# Nanobody variants against a Streptomyces gliding motility-associated C-terminal domain-containing protein

Target sequence, possibly one domain of the protein: MTLPAHAADIVTTIRNFSPGMESRRWNDSQFSQITFIGCGPRGARSVQVKMRQDKAWQPDPHRGTKTFTKCFRNTNPASYSRGTWHKLPKGKYYFQIGSIKGAKVVDVYQVRIRPKK

Starting nanobody (VHH): EVQLLESGGGEVQPGGSLRLSCAASGFTFSDYLMSWYRQAPGKQREWVSIILVTGYTFYAESVKGRFTISRDNAKNTLYLQMSSLRAEDTAVYYCARLREDGDIDDGDNFFYWGQGTLVTVKP

Predicted complex (target, then binder):
């Protein structure tokens, strides 16, 4: 069996995000991976990343929350945090920032969203 | 297959300048962050600089203000411009790419490495 074709990755930044703020939307199904590299500001130690499905005419379902810590390490700026969400119904998705420890906001200098097409 | 080939090393006097290059092949270069590491004799390999896909750059404190990382995505080439070189900069310099293989929820970085290029700063 050939490997599934990867959907085009979305690579972006988020700056000055507080809890409740949302990423852009993307289409996905079954599997989605989010990688954060270059997390700040100084003093920030963790951030919750909540996967949500964008639904018209009803509240957006939660698809799981992961806590990212490793991308805040100062000793290796290539350290990253990665979360993988499985068993996603086909649909439109975004992530929402949850609790942030050690700061009021989070900066992420490289966000990679790897969807399944 | 991922291949990284460093060049541009050599001998230089203190205060001098060198530009290192890393030719990359076997992957879509523009999709990956790239970094430089170095290893002096008898020491552990240490991080020098990184350039993210988003264009942001970061430097180890010991080289900040003296070294500049850059990339040319059209040429699949990573660069390190080194200036104000010091004896403590003597090391083998390595180009590196994050592997990004598999599902790693909480793992250490894994890199593909080049063979290295030697920089010697003479007294």

The site spans several target strands and neighbouring loops. At the start, the binder's CDR2 lies against target Val11 to Thr13, Arg15, Ala78, Tyr109 and Gln110. CDR1 meets target Ile37 and Arg112, the framework touches target Pro77, and CDR3 reaches target Arg112 and Arg114. Numbering is sequential along each chain and follows no antibody scheme.

All structures and binding effects here are inferred by computation, not observed. Each step alters the working design, the best variant so far, and is compared with it.

## Phe58 to Tyr and Leu98 to Thr

Once Phe58 to Tyr and Leu98 to Thr are introduced, predicted binding becomes much weaker. Binder Phe58 rests against target Tyr109, while binder Leu98 only grazes target Ile37. Both changes add a hydroxyl to a nonpolar position, but the variant has no reliable pose and neither can be singled out.

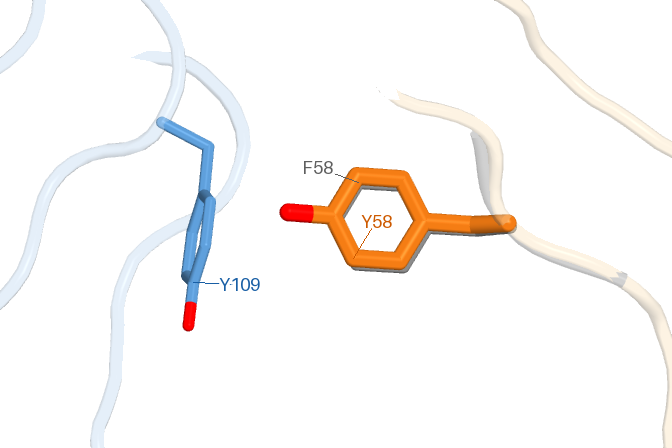
Phe58 to Tyr, overlaid on the earlier pose beside target Tyr109, with the old side chain gray, the new one orange and the target blue. Here and below, any dashes link polar atoms that lie close in one sampled model; the text goes by what most predictions agree on, which may be fewer bonds.

## Phe58 to Leu

There is reason to expect that Phe58 to Leu makes binding far weaker. The binder can no longer be placed with confidence. Leucine is still hydrophobic, so the contact with target Tyr109 probably depends on the shape of the flat ring.

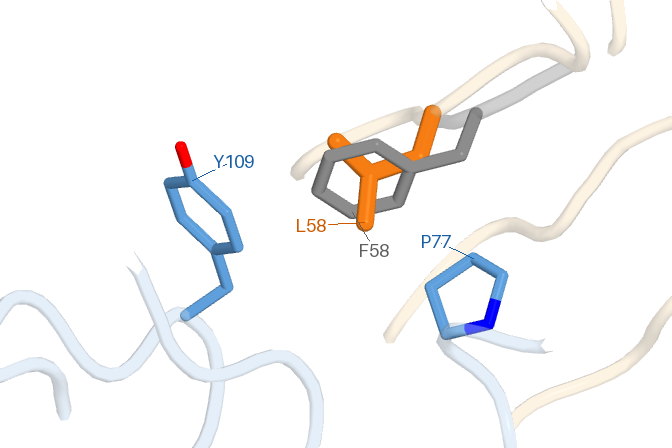
Phe58 to Leu, with target Pro77 and Tyr109.

## Tyr56 to Val

The predicted effect of Tyr56 to Val is a large decrease in binding. Binder Tyr56 lies against target Thr13 and Tyr109 and hydrogen-bonds to target Arg15. Valine has neither the reach nor the hydroxyl, which may be why no dependable pose emerges.

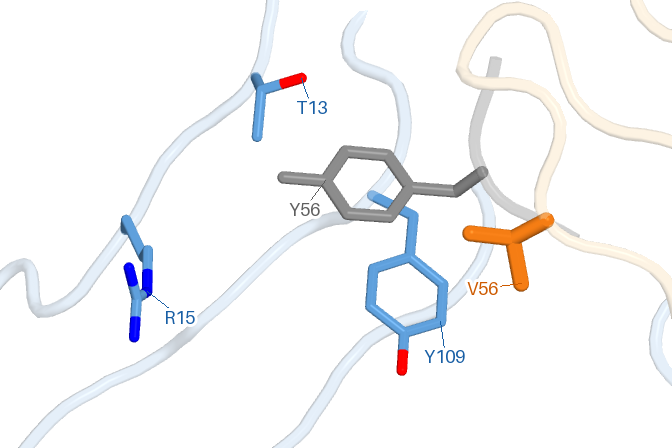
Tyr56 to Val, with target Thr13, Arg15 and Tyr109.

## Asn109 to Pro

If Asn109 to Pro is tested, it is predicted to come out ahead, and the change is carried forward. In the binder's CDR3, asparagine makes no lasting target contact, whereas proline settles against target Asn76 and Ala78. Its ring adds nonpolar surface and may also steady the loop by restricting the backbone.

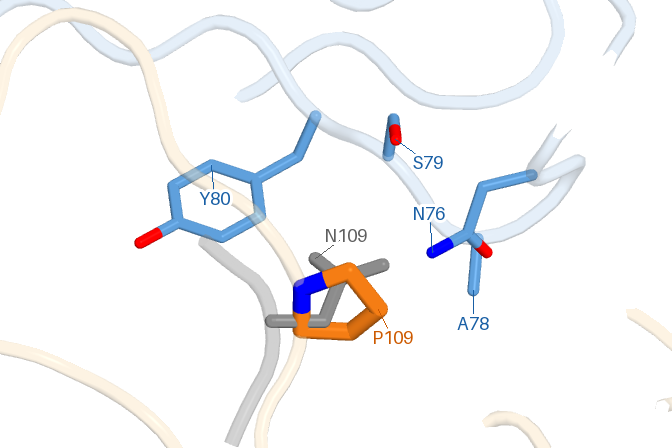
Binder Asn109 to Pro, with target Asn76, Ala78, Ser79 and Tyr80.

## Asp105 to Glu

With Asp105 to Glu included, the binder is expected to track the working design closely, and the change is not kept at this step. A hydrogen bond between the backbones of binder Asp105 and target Arg82 gives way to light contact with target Arg82, Gly83 and Thr84. The retained negative charge may explain the tolerance.

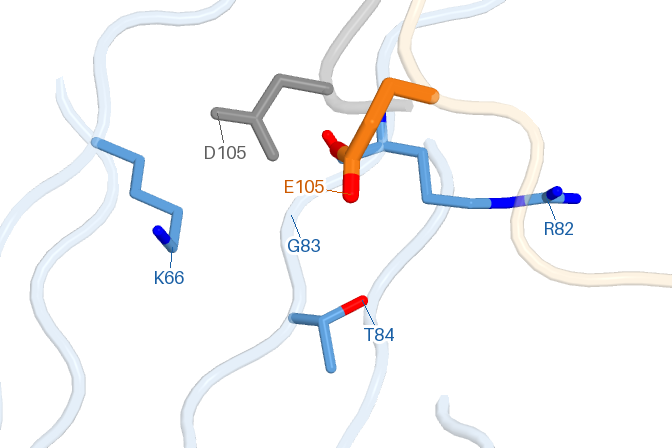
Asp105 to Glu, with target Lys66, Arg82, Gly83 and Thr84.

## Leu52 to Arg and Asp105 to Ser

Once Leu52 to Arg and Asp105 to Ser are made, the nanobody is modelled as a much weaker binder. No trustworthy pose remains. Arginine puts a long, charged side chain where binder Leu52 meets target Tyr109, and serine removes a negative charge near target Arg82. Either could be responsible.

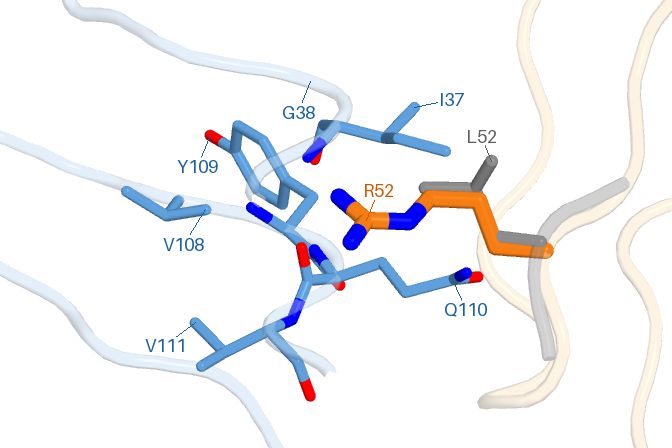
Leu52 to Arg, overlaid on the earlier pose, with target residues including Ile37, Tyr109 and Gln110.

## Phe58 to Val and Gly102 to Val

Phe58 to Val with Gly102 to Val can be expected to weaken binding greatly. The pair removes a ring from target Tyr109 and replaces a flexible CDR3 glycine that brushes target Gln33, leaving the binder's placement uncertain. The Phe58 to Leu result makes the lost ring a plausible cause, though it is not isolated here.

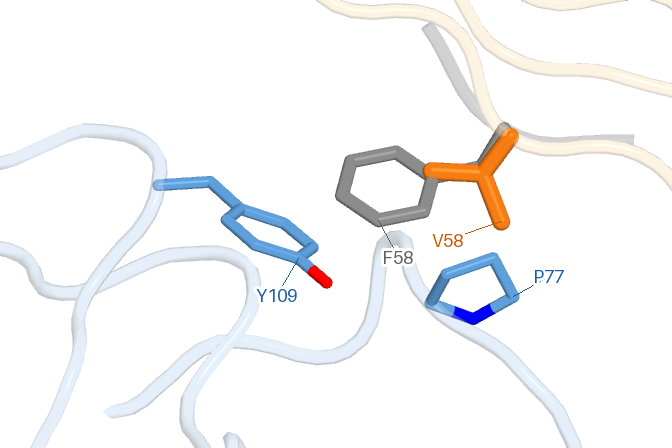
Phe58 to Val, with target Pro77 and Tyr109.

## Asp101 to Glu and Gly102 to Glu

For Asp101 to Glu with Gly102 to Glu, computed binding is about the same, and neither is kept. Binder residue 101 still bonds to target Arg82 through its backbone, and binder residue 102 still only skims target Gln33. Neither contact appears to depend much on the side chain.

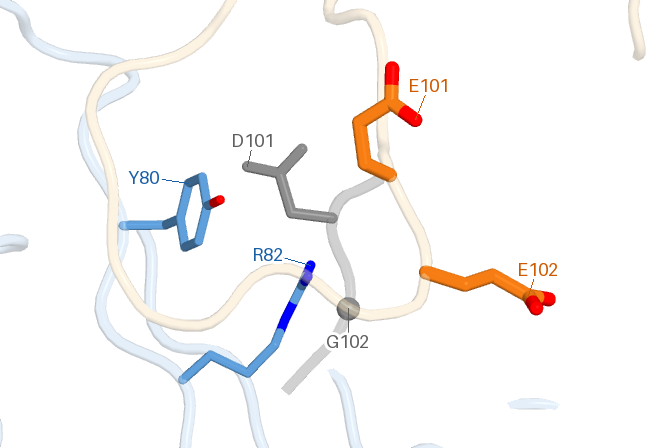
Asp101 to Glu and Gly102 to Glu, with target Tyr80 and Arg82.

## Leu33 to Asp and Leu52 to Thr

If Leu33 to Asp and Leu52 to Thr are tested together, they should fall far behind the working design. Binder Leu33 covers target Ile37, and binder Leu52 leans on target Tyr109. Shorter, more polar side chains probably suit these surfaces poorly, but there is no reliable pose and their effects cannot be separated.

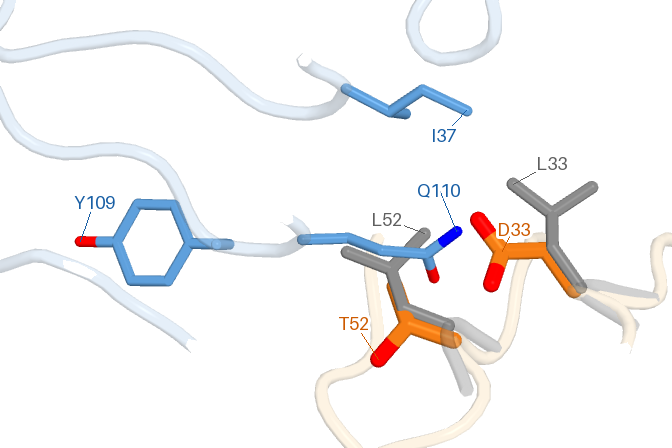
Leu33 to Asp and Leu52 to Thr, overlaid on the earlier pose, with target Ile37, Tyr109 and Gln110.

## Glu100 to Leu and Asp105 to Glu

As long as Glu100 to Leu and Asp105 to Glu are included, the binder is predicted to outbind the working design, and both are carried forward. Binder residue 100 trades a salt bridge with target Arg114 for packing against target Tyr80 and Arg82. Binder residue 105 exchanges its backbone bond to target Arg82 for light contacts nearby, while the backbone of binder Gly102 gains a bond to that arginine.

Since Asp105 to Glu alone makes little difference, the leucine is the likely source of the gain. A tyrosine ring and the hydrocarbon stem of an arginine both offer surface that leucine can cover.

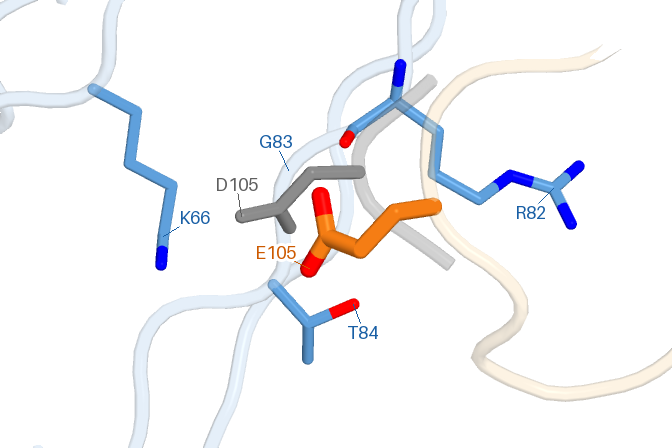
Asp105 to Glu, with target Lys66, Arg82, Gly83 and Thr84.

## Asp106 to Tyr

Once Asp106 to Tyr is introduced, modelled binding becomes weaker. Binder Asp106 fits against target Lys70 and Ser81, but tyrosine finds no stable contact and the pose shifts. Binder Leu52 and Leu98 gain contacts with target Ile37 and Pro77, respectively, while CDR3 loses packing at target Arg82 and Ala78 and a backbone bond to target Tyr80. A small acid seems to suit the space beside the lysine better than a bulky ring.

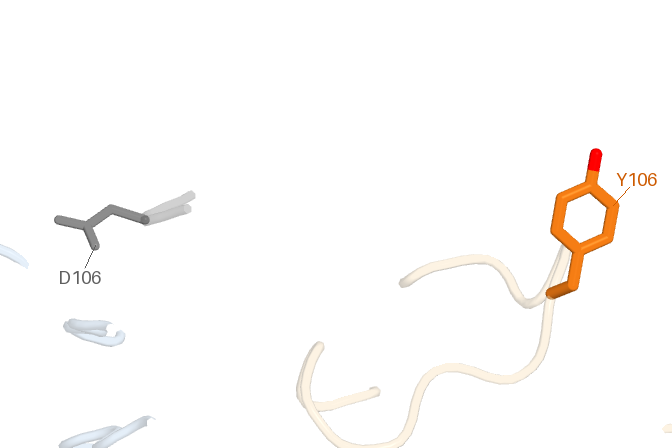
Asp106 to Tyr, with the old binder overlaid on the new pose and no target residue near enough to draw.

## Tyr56 to Phe and Phe58 to Trp

There is reason to expect that Tyr56 to Phe with Phe58 to Trp weakens binding. Both new rings still meet target Tyr109, and the backbone of binder Leu100 gains a bond to target Arg82. However, binder residue 56 loses its contact with target Thr13 and its hydrogen bond to target Arg15. The cost could lie in the missing hydroxyl, the larger tryptophan or both.

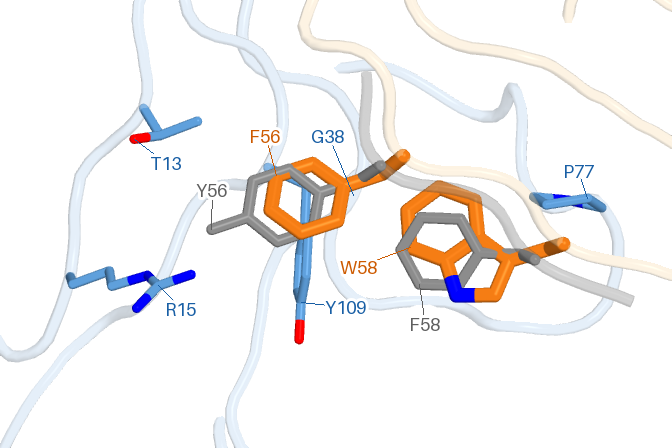
Tyr56 to Phe and Phe58 to Trp, with target residues including Thr13, Arg15 and Tyr109.

## Leu33 to Val

The predicted effect of Leu33 to Val is an increase in binding, and it joins the working design. In CDR1, leucine presses against target Ile37, whereas valine only grazes target Ile37 and Gln110. These lighter contacts do not explain the gain, though a compact side chain might let its neighbours seat better.

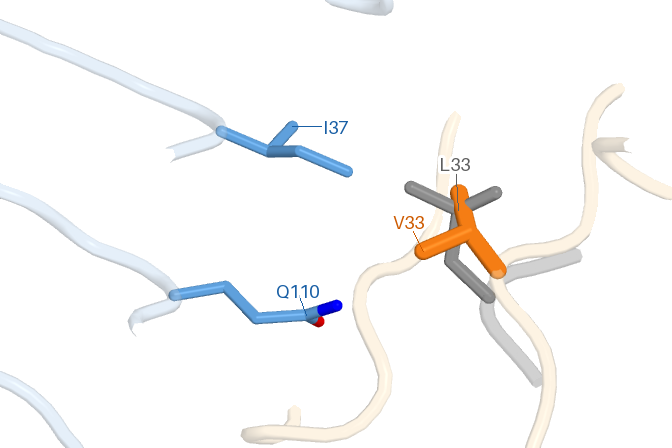
Leu33 to Val, with target Ile37 and Gln110.

## Asp108 to Val

If Asp108 to Val is tested, it should come out behind the working design. Binder Asp108 forms a salt bridge with target Arg73, and the neighbouring Gly107 pairs with the backbone of target Tyr80. Both links disappear, and valine's faint contact with target Asn76 and Tyr80 apparently cannot compensate.

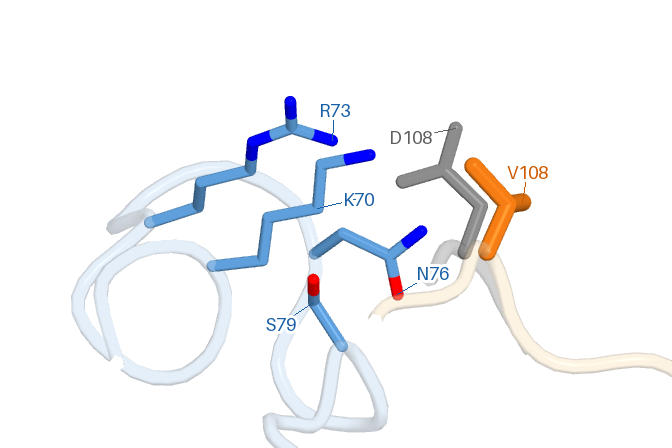
Asp108 to Val, with target Lys70, Arg73, Asn76 and Ser79.

## Leu52 to Ser and Thr54 to His

With Leu52 to Ser and Thr54 to His included, the binder is expected to underperform the working design by a wide margin. Binder Leu52 sits against target Tyr109 and Gln110, and binder Thr54 hydrogen-bonds to that tyrosine's backbone. Serine may leave a gap and histidine may crowd the turn, but there is no credible pose to check either idea.

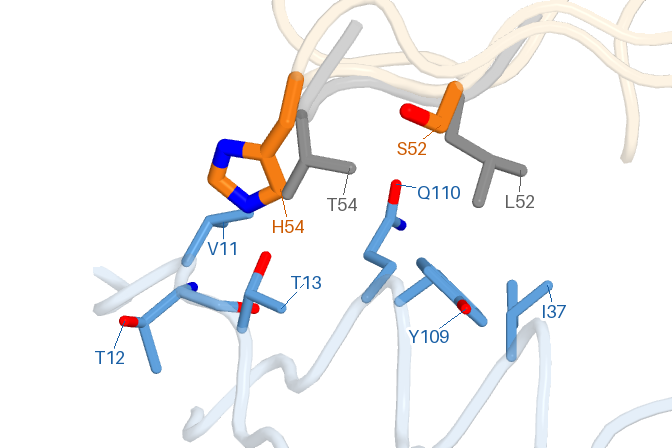
Leu52 to Ser and Thr54 to His, overlaid on the earlier pose, with target residues including Thr13, Tyr109 and Gln110.

## Glu105 to Leu

Once Glu105 to Leu is made, predicted binding becomes far weaker. Binder Glu105 lies against target Gly83, while leucine instead bonds through its backbone to target Tyr80. Binder Ile104 also gains contact with that tyrosine, but binder Gly102 loses its bond to target Arg82. Since aspartate and glutamate perform alike here, negative charge near the arginine may help position the loop.

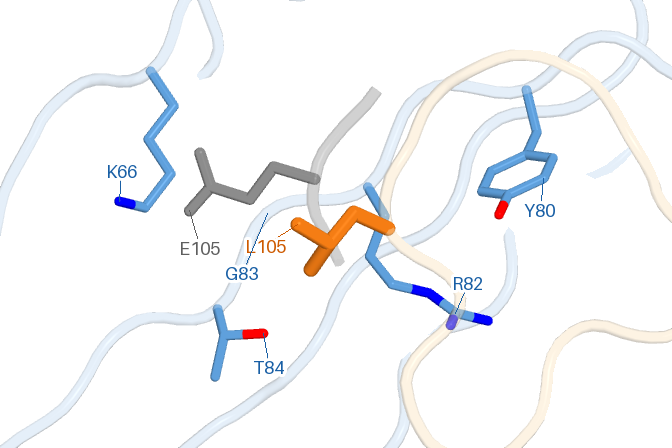
Glu105 to Leu, with target Lys66, Tyr80, Arg82, Gly83 and Thr84.

## Ile104 to Thr

Ile104 to Thr is expected to make binding neither much stronger nor much weaker, so isoleucine stays. Binder Ile104 only brushes target Tyr80 and Arg82, and threonine makes a backbone hydrogen bond to the latter. This side chain seems to contribute little.

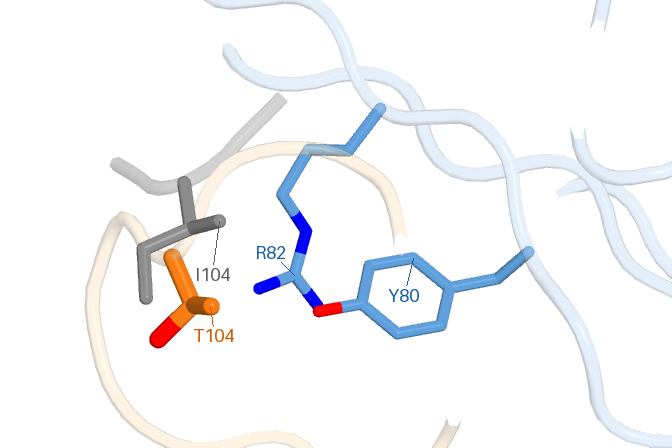
Ile104 to Thr, with target Tyr80 and Arg82.

## Tyr56 to Asp

For Tyr56 to Asp, the computed result is a large drop in binding. A short, charged group replaces the binder ring that rests on target Tyr109, and no convincing pose is found. Together with the valine result, this suggests that the position needs aromatic bulk.

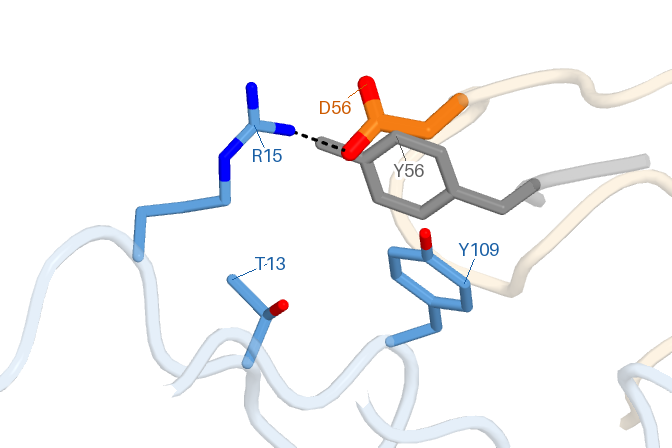
Tyr56 to Asp, with target Thr13, Arg15 and Tyr109.

## Leu100 to Val

If Leu100 to Val is tested, it should finish far behind the working design. Binder Leu100 spans target Tyr80 and Arg82, whereas valine reaches only the tyrosine. Hydrophobicity alone appears insufficient without the length to cover both.

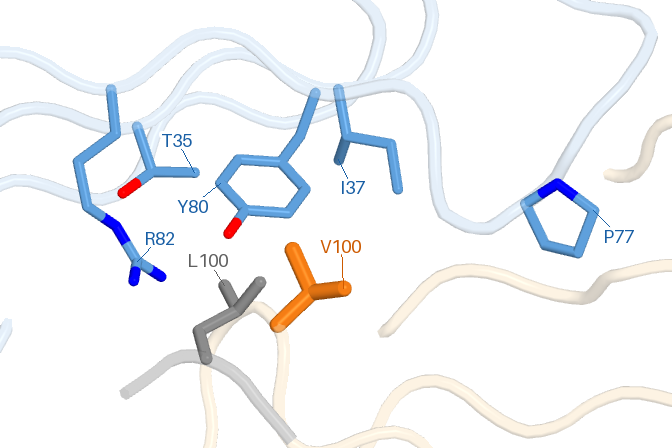
Leu100 to Val, with target residues including Ile37, Tyr80 and Arg82.

## The resulting design: Leu33 to Val, Glu100 to Leu, Asp105 to Glu and Asn109 to Pro

The best design overall carries these four changes. It is predicted to bind far better than the start, and its interface is modelled with confidence.

Final sequence: EVQLLESGGGEVQPGGSLRLSCAASGFTFSDYVMSWYRQAPGKQREWVSIILVTGYTFYAESVKGRFTISRDNAKNTLYLQMSSLRAEDTAVYYCARLRLDGDIEDGDPFFYWGQGTLVTVKP

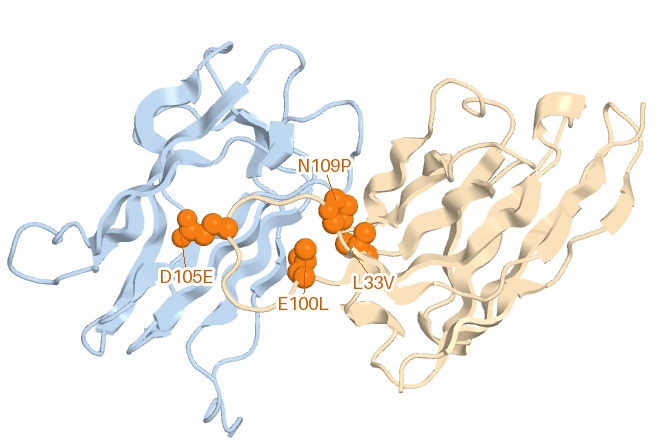
The whole final complex, with the target pale blue, the binder pale orange and the side chains that differ from the start as orange spheres.

In the binder's CDR2, the predictions favor Leu52, Tyr56 and Phe58 clustered around target Tyr109, with Thr54 bonding to its backbone. Every variant that alters this group falls behind, although only positions 56 and 58 are changed alone. Binder Asp31, Trp47, Ile50 and Val53 also contact the target but are never varied.

In CDR3, they favor leucine at 100 to span target Tyr80 and Arg82, and proline at 109 against target Asn76 and Ala78. Between these, acidic side chains suit the basic target surface: binder 105 near target Arg82, binder Asp106 beside target Lys70, and binder Asp108 paired with target Arg73. Binder positions 101, 102 and 104 show some tolerance, and in CDR1 valine is preferred to leucine at 33.

The predictions argue against removing the rings at binder 56 and 58, shortening binder Leu100, or replacing the acids at binder 105, 106 and 108 with hydrophobic or aromatic side chains.